The starting design was an antibody Fv modelled against the strands and nearby loops of a DUF2283 domain-containing protein, with its heavy chain making most of the contact. Nothing was measured in a lab: structures and outcomes alike were computed.

Target sequence: MKLEYDKSVDAAYIYLKYPLSDGEVKRSVECKKDIIFDFDDHGKLIGVEILNAKKVLGRKVIAESQTV

Starting design: VH: QVQLVQSGAEVKKPGASVKVSCKASGYSGVRLVFSWVRQAPGQGIEWMGWINESSGYTNYAQKVQGRVTMTTDRSTSTAYMDLRSLRSDDTAVYYCARHNYVTSFVSNDYENMDVWGQGTTVTVSS VL: DVVMTQSPLSLPVTLGQPASISCRSSQSLLNSKGKNFLNWFQQRPGQSPRRLIYKASNRDSGVPDRFSGSGSGTDFTLKISRVEAEDVGFYYCMQERQAPYTFGGGTKVEIK

Folding the sequences together gives this model.
């Protein structure tokens, strides 16, 4: 697993599979307004995008991320 | 089919404010933003800013920063653009667009929305 | 902000002939995965803009195959292989690599 943070938009991504290939995400589902689950062709959860990441994850979690 | 319907034309005096609405119908999805652009008569497209419809995060073009406020109402799928302290050079057609934002994390072609409103003419005259 | 520069500003073309529009960005539009975040839009007279090309080279659904995009990094080209009467209008590039998103100044395509 890998956690990335984009400070320019305050968003984070949790990769359950890393790296992701182009077009590998086939379906995305929003859970509440700040969380998006990304699935592959076979229904596997391969990543999670977190919006408002400082608020949703907290600063300690983001400090452990790789900045993109 | 997804549609964006904008509020009607406005005539304003310098110093006033205008609030343009943009109601989306049809599709509901993920990773969507409303962008606002404007086009003065006989001129190119000027980007004003965007709002993430899910998070409410905004980013405004420097030229309108301090005078513009963008909001959304997720319950009605409606975006609003409020432009204050109007000047004659704010006379333009204002467009909203609903589209997928680009993420730094994934490349995902199936989320490929690009839908534009019909435009709202705002005329600012003394 | 990323500055987008188009050329030419005006492009008179003969019906049935090719047309080419250049767009240059002040910063690279490549992401870490080698994708270019550059779009092309068409605006026909009296209409709203319409996206033709996304991520530099991908045609949107319903866009004729006479339209193609190419380029990478900071230099991009939109080509129309054989211009038709319905292609008259303005064309804009736009970057979406970095907020705030920015448009080029536009290119007017007209039949001479």
């Amino acid at each position: 697993m890998k956690l990335e943070y984009d400070k320019s938009v305050d968003a984070a991504y949790i990769y359950l599979k890393y790296p992701l290939s182009d077009g590998e995400v086939k379906r995305s589902v929003e859970c509440k307004k700040d969380i998006i689950f990304d699935f592959d062709d076979h229904g596997k959860l391969i990543g999670v995008e977190i919006l408002n990441a400082k608020k949703v994850l907290g600063r300690k979690v983001i400090a452990e991320s790789q900045t993109v | 089919q997804v549609q964006l319907v904008q509020s009607g034309a406005e005539v304003k005096k310098p110093g006033a404010s205008v609030k343009v609405s943009c109601k989306a119908s049809g599709y509901s999805g993920v990773r969507l933003v409303f962008s606002w652009v404007r086009q003065a008569p006989g001129q190119g497209i000027e980007w004003m800013g965007w709002i993430n419809e899910s998070s409410g995060y905004t980013n405004y073009a420097q030229k309108v920063q301090g005078r513009v406020t963008m909001t959304t109402d997720r319950s009605t799928s409606t975006a609003y653009m409020d432009l204050r302290s109007l000047r004659s050079d704010d006379t333009a057609v204002y467009y909203c667009a609903r589209h997928n934002y680009v993420t730094s994390f994934v490349s995902n072609d199936y989320e490929n929305m690009d839908v534009w409103g019909q435009g709202t003419t705002v005329t600012v005259s003394s | 902000d990323v500055v987008m520069t188009q050329s030419p500003l005006s492009l008179p073309v003969t019906l049935g002939q090719p047309a080419s529009i250049s767009c240059r960005s002040s910063q690279s539009l490549l992401n870490s995965k080698g994708k270019n975040f550059l779009n092309w839009f068409q605006q026909r007279p009296g209409q709203s803009p319409r996206r033709l090309i996304y991520k530099a080279s991908n045609r949107d659904s319903g866009v004729p195959d006479r339209f193609s995009g190419s380029g990478s990094g900071t230099d991009f080209t939109l080509k129309i292989s054989r211009v038709e009467a319905e292609d008259v209008g303005f064309y804009y590039c736009m970057q979406e690599r970095q907020a705030p998103y920015t448009f080029g100044g536009g290119t007017k395509v007209e039949i001479k």

Numbering runs sequentially along each chain, without an antibody scheme. In CDR-H1, heavy R31 formed salt bridges with target D38 and E49. In CDR-H3, heavy F105 lay against target E4, D6, A11, A12, Y13 and E49. Heavy S54 and R74 met target E30, and light K35 paired with target D22.

The first variant changed Y to R at heavy position 101, where the tyrosine had hydrogen-bonded to target E49 and rested on L51. With this substitution, the binder's predicted hold on the target loosened. The complex could not be placed reliably, so there were no contacts to explain why, and the start remained the running best.

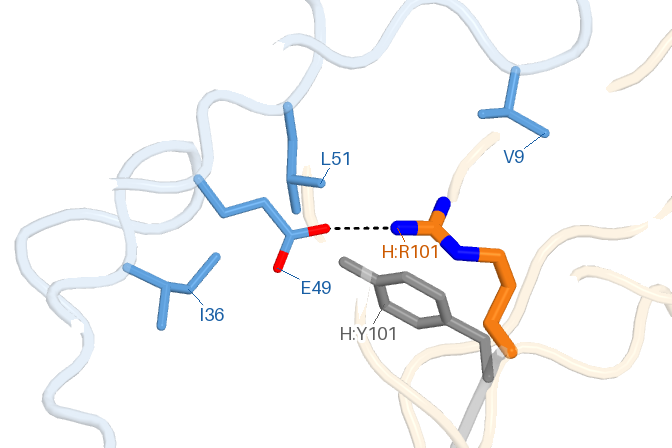
Y to R at heavy 101 near target E49 and L51, with the old side chain gray, the new one orange and target residues blue. The close-ups each come from a single predicted structure, whose polar contacts are dashed; some don't hold up in repeat predictions, and the text doesn't count them.

Next came S to Q at heavy position 55, a CDR-H2 serine that only grazed target K33, D34 and L51. Basically, this pushed predicted binding nowhere, and it was not kept. The glutamine lay against target K33 and L51 and hydrogen-bonded to E30, while heavy S54 lost its own bond to that glutamate, so the gain may have been largely a trade.

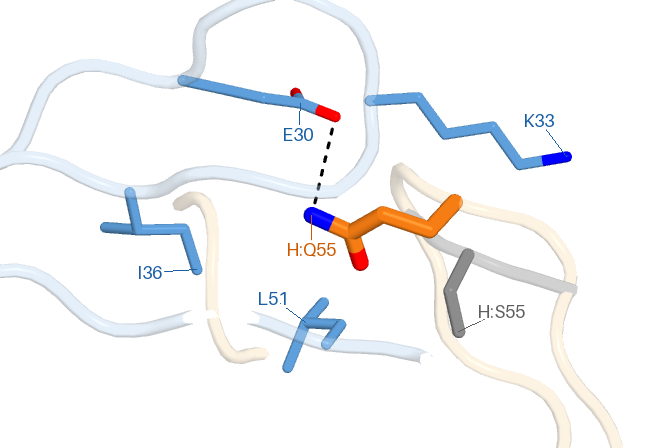
S to Q at heavy 55 near target E30, K33 and L51, with the old binder laid onto the new pose.

One variant combined Y to V at heavy position 101 with Y to W at heavy position 110. The former tyrosine had touched target E49 and L51, the latter target K26 and S28. Binding was expected to stay level with the running best, which was retained. The valine made no lasting contact, while the tryptophan bonded to the backbone of target V25 and leaned on S28. New bonds from heavy Y57 to target D34 and N52 may have offset the losses.

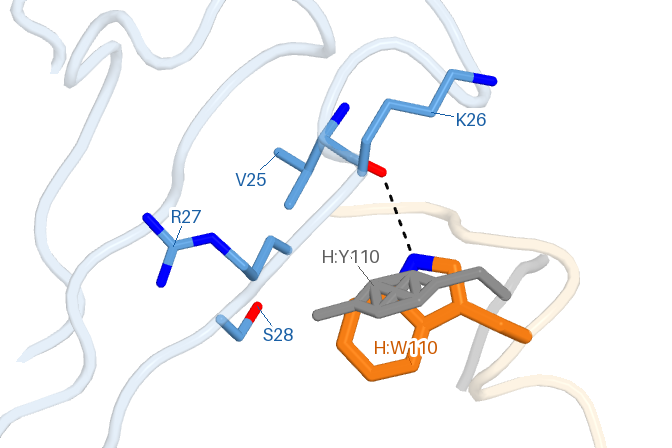
Y to W at heavy 110 beside target V25, K26, R27 and S28.

R to K at heavy position 31 came with S to T at heavy position 104. Besides its salt bridges, the arginine had bonded to target S28 and touched I36; the serine had bonded to target D6. Under this variant, interaction was predicted to be disfavoured. The threonine kept its bond and the lysine kept the salt bridges, but the bond to target S28 went, as did the backbone bond between heavy S107 and target G23. Lysine may lack the hydrogen-bonding reach of arginine here, though neither substitution was tested alone.

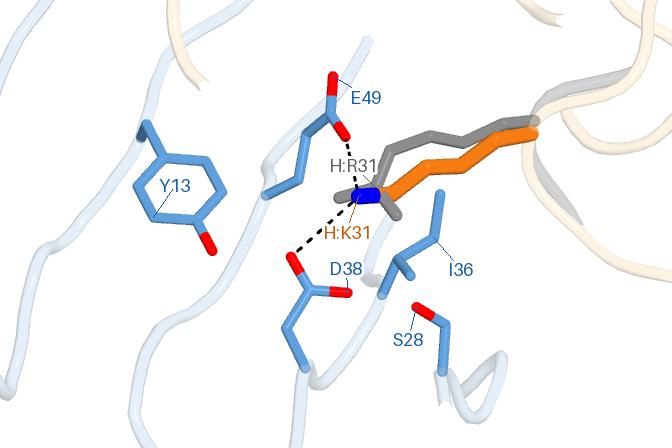
R to K at heavy 31 among target S28, I36, D38 and E49.

N to D at heavy position 112 altered a CDR-H3 residue with no stable target contact. With this substitution, the modelled hold was essentially unchanged, and the asparagine stayed. The aspartate made no contact either, so its charge was probably too distant to matter.

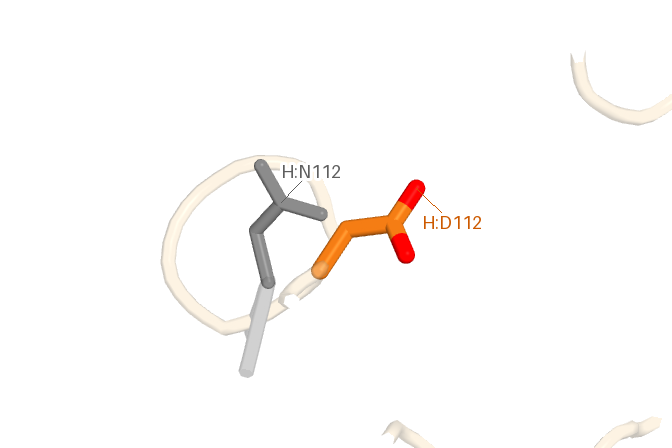
N to D at heavy 112, with no target residue close enough to draw.

V to I at heavy position 30 enlarged a side chain that sat against target S28, E30 and I36. This moved predicted binding neither up nor down, and the valine stayed. Of those partners the isoleucine kept only S28, suggesting that extra bulk bought no better fit.

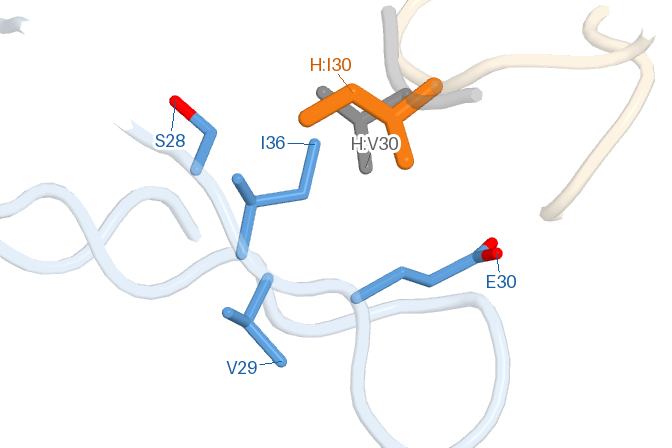
V to I at heavy 30 near target S28, E30 and I36.

R to E at heavy position 31 was paired with N to I at heavy position 52. The arginine had bridged target D38 and E49, whereas the asparagine only brushed target L51. Binding was expected to decrease relative to the running best. No dependable pose emerged. Repulsion between the new glutamate and the target's acids was a plausible cause, but the isoleucine could have contributed.

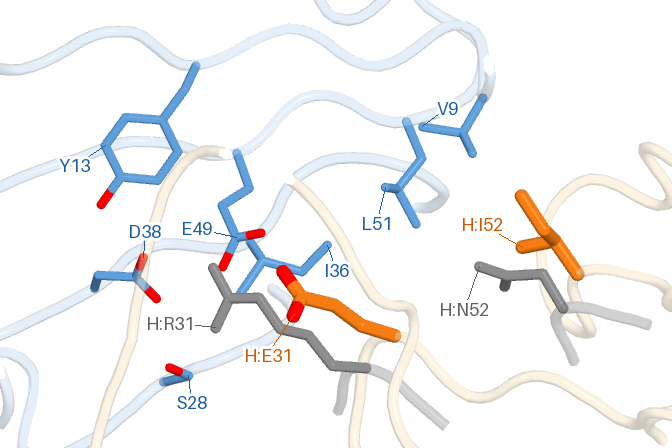
R to E at heavy 31 and N to I at heavy 52, with target D38, E49 and L51.

Y to R at heavy position 110 replaced the ring that lay on target K26 and bonded to S28. Under this variant, predicted interaction was about unaffected, so the start still stood. The arginine found no steady partner, while heavy F105 gained contact with target V68. The tyrosine therefore seemed dispensable in this background.

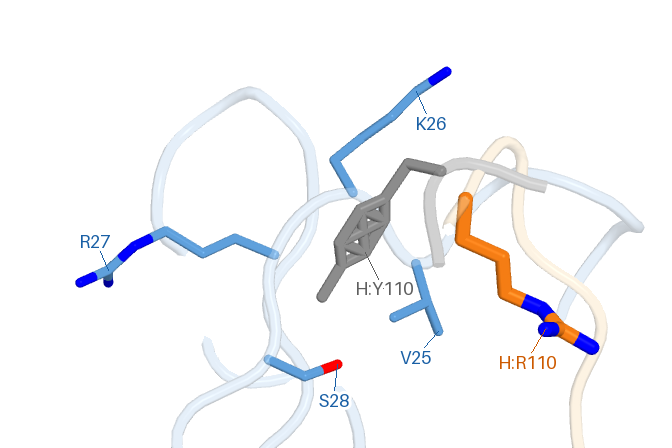
Y to R at heavy 110 beside target V25, K26, R27 and S28.

S to H at heavy position 54 replaced a serine hydrogen-bonded to target E30. With this substitution, the predicted hold tightened, and the variant became the running best. The histidine packed against target E30 and K33 and bonded to the backbone of K32. Nearby, heavy Y57 gained bonds to target D34 and N52 and contact with L51, although heavy V30 lost target I36. The ring, which offers both surface and hydrogen bonding, probably seated CDR-H2 better against this target loop.

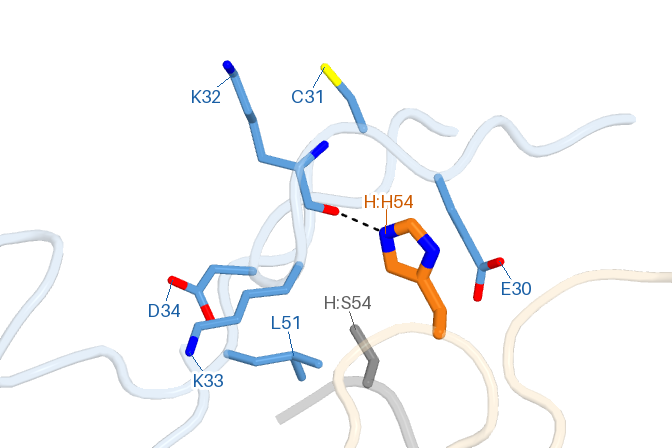
S to H at heavy 54 near target E30, K32, K33 and D34.

On that background, V to Y at heavy position 30 came with K to H at light position 35. The valine had touched target S28 and E30, and the lysine had paired with target D22. Basically, the pair pushed predicted binding downward. The tyrosine reached target I36, but light H35 had no stable contact and heavy H54 lost its bond to the target backbone. Histidine is shorter than lysine and mostly neutral, so the missing salt bridge was one likely cost.

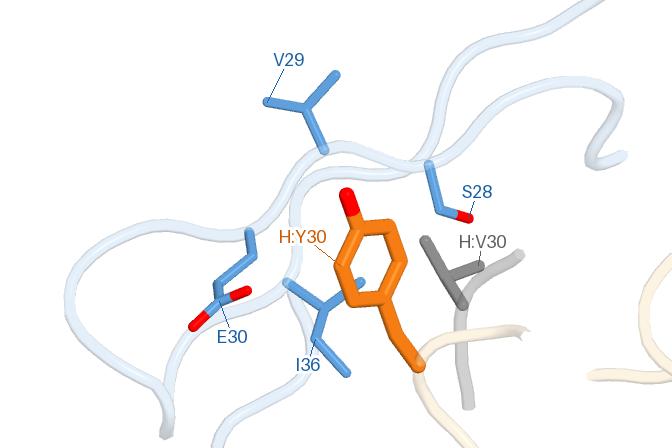
V to Y at heavy 30 near target S28, E30 and I36.

Y to N at heavy position 57 was joined by N to V at heavy position 108. The tyrosine had covered target K33, D34, L51 and N52, while the asparagine skimmed target V25 and S28. Binding was expected to fall below that of the running best. Both new residues scarcely reached the target, and heavy H54 let go of target K32 and K33. Losing the broad aromatic contact seemed the likelier cause, though it was not isolated.

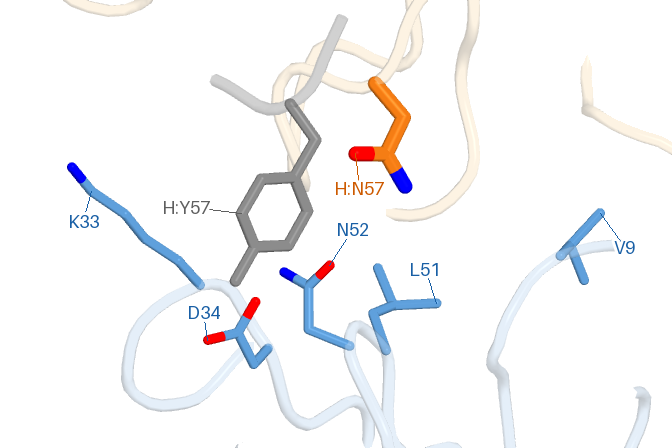
Y to N at heavy 57 near target K33, D34, L51 and N52.

Another variant made Y to H at heavy position 57 and Y to R at heavy position 110. The former tyrosine had bonded to target D34 and N52, and the latter, by now, to the backbone of target K26, R27 and S28. Interaction was predicted to be disfavoured. The histidine only rested on target N52, and the arginine had no steady partner. Because that arginine had been tolerated earlier, suspicion fell on heavy 57, although the background had since changed.

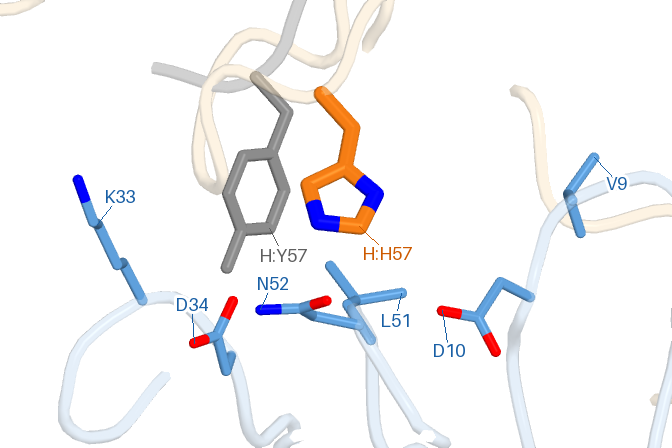
Y to H at heavy 57 near target K33, D34, L51 and N52.

R to K at heavy position 31 returned alongside E to L at heavy position 111. The arginine had engaged target S28, E30, I36, D38 and E49; the glutamate had hardly met target S28. With these substitutions, the predicted hold loosened greatly. No reliable pose was available to explain it. Every replacement of heavy R31 had now fared worse, suggesting that it mattered, but each had come with a second substitution.

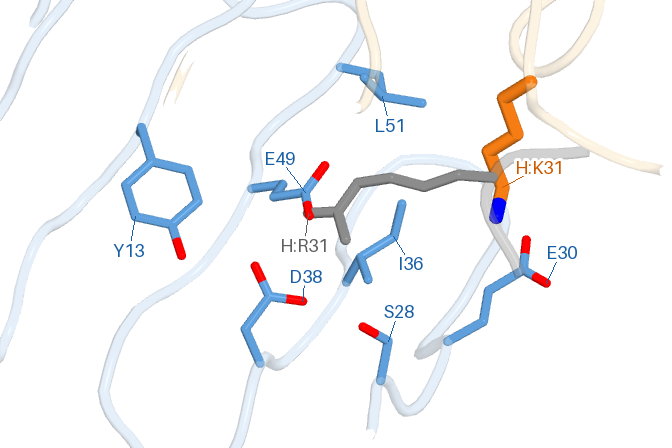
R to K at heavy 31 among target S28, E30, D38 and E49.

K to R at light position 33 changed a CDR-L1 lysine that formed a salt bridge with target E4 and a hydrogen bond with Y15. This pushed predicted binding sharply downward. The arginine kept both interactions and added packing against target Y15, so local contacts did not explain the drop. Elsewhere, heavy R31, H54 and Y57 lost bonds to target E30, K32 and D34 respectively, hinting that the larger group shifted the whole binder.

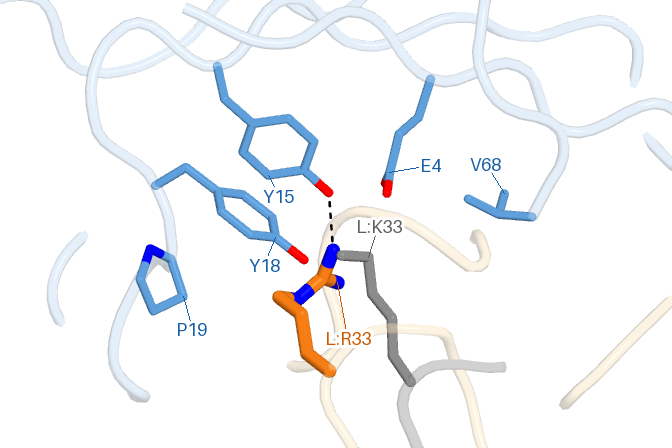
K to R at light 33 near target E4, Y15 and Y18.

Y to R at heavy position 101 was then combined with S to D at heavy position 107. The tyrosine had bonded to target E49; the serine had touched target D22 and shared a backbone bond with G23. Binding was expected to increase relative to the running best, and both substitutions were carried forward. The arginine formed a salt bridge with target E49, while the aspartate kept the serine's contacts despite the like charge of target D22. The salt bridge was a plausible benefit, but the same arginine alone had hurt the starting design, so it may have depended on heavy H54 or D107.

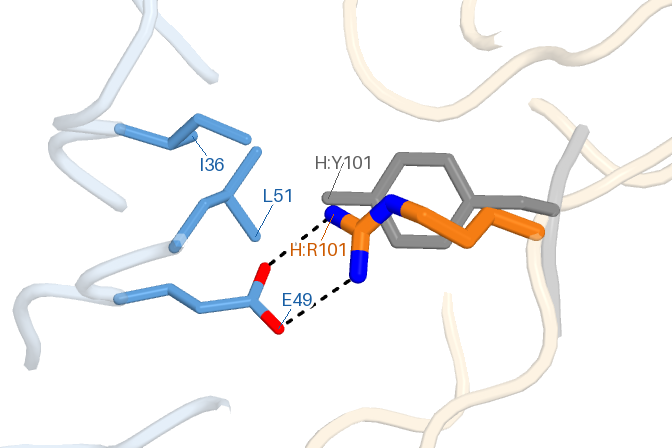
Y to R at heavy 101 near target I36, E49 and L51.

V to I at heavy position 106 extended a side chain resting on target Y13 and V25. Under this variant, interaction was predicted to be favoured, and the substitution was kept. The isoleucine had the same partners, so its extra carbon perhaps filled this hydrophobic patch more snugly.

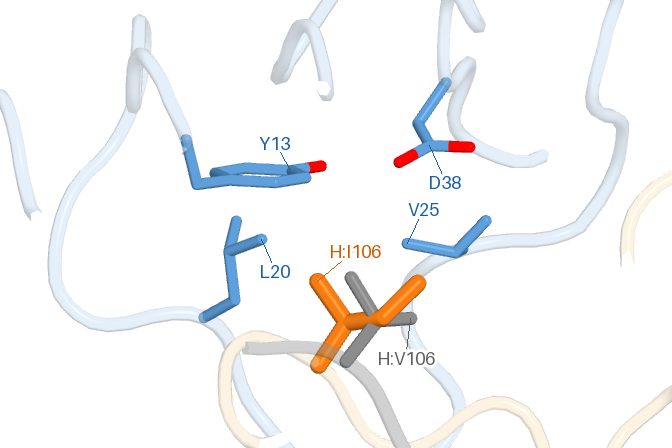
V to I at heavy 106 near target Y13, L20 and V25.

The overall best thus carried heavy H54, R101, I106 and D107 with an unchanged light chain. Its predicted binding was far better than the start's, with moderate confidence in the modelled interface.

Final design: VH: QVQLVQSGAEVKKPGASVKVSCKASGYSGVRLVFSWVRQAPGQGIEWMGWINEHSGYTNYAQKVQGRVTMTTDRSTSTAYMDLRSLRSDDTAVYYCARHNRVTSFIDNDYENMDVWGQGTTVTVSS VL: DVVMTQSPLSLPVTLGQPASISCRSSQSLLNSKGKNFLNWFQQRPGQSPRRLIYKASNRDSGVPDRFSGSGSGTDFTLKISRVEAEDVGFYYCMQERQAPYTFGGGTKVEIK

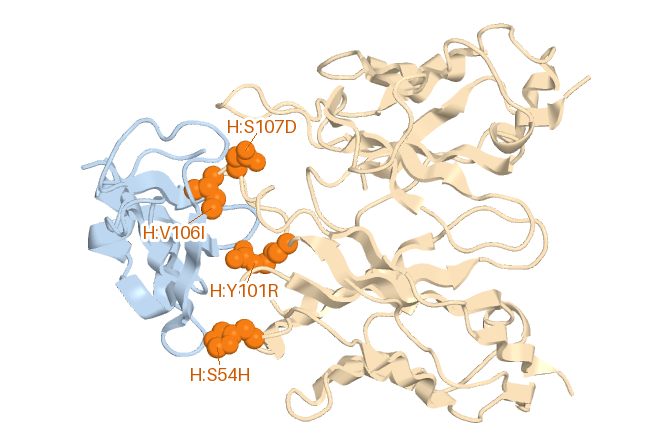
The whole final complex, with the target pale blue, the binder pale orange and side chains that differ from the start as orange spheres.

Overall, the predictions favoured positive side chains facing the target's acids: arginine at heavy 31 for D38 and E49, and lysines at light 33 and 35 for E4 and D22. Arginine at heavy 101 was favoured only in the company of heavy H54 and D107. They also favoured hydrogen-bonding rings at heavy 54 and 57, around the target's K32 to D34 loop, and hydrophobic packing around target Y13 from isoleucine at heavy 106, beside the never-varied heavy F105. Heavy 30, 55, 110 and 112 tolerated some change in the starting design without gain. The substitutions to avoid were arginine at light 33 and, on the less certain evidence of paired changes, replacing heavy R31, shrinking heavy Y57 or removing the charge at light 35.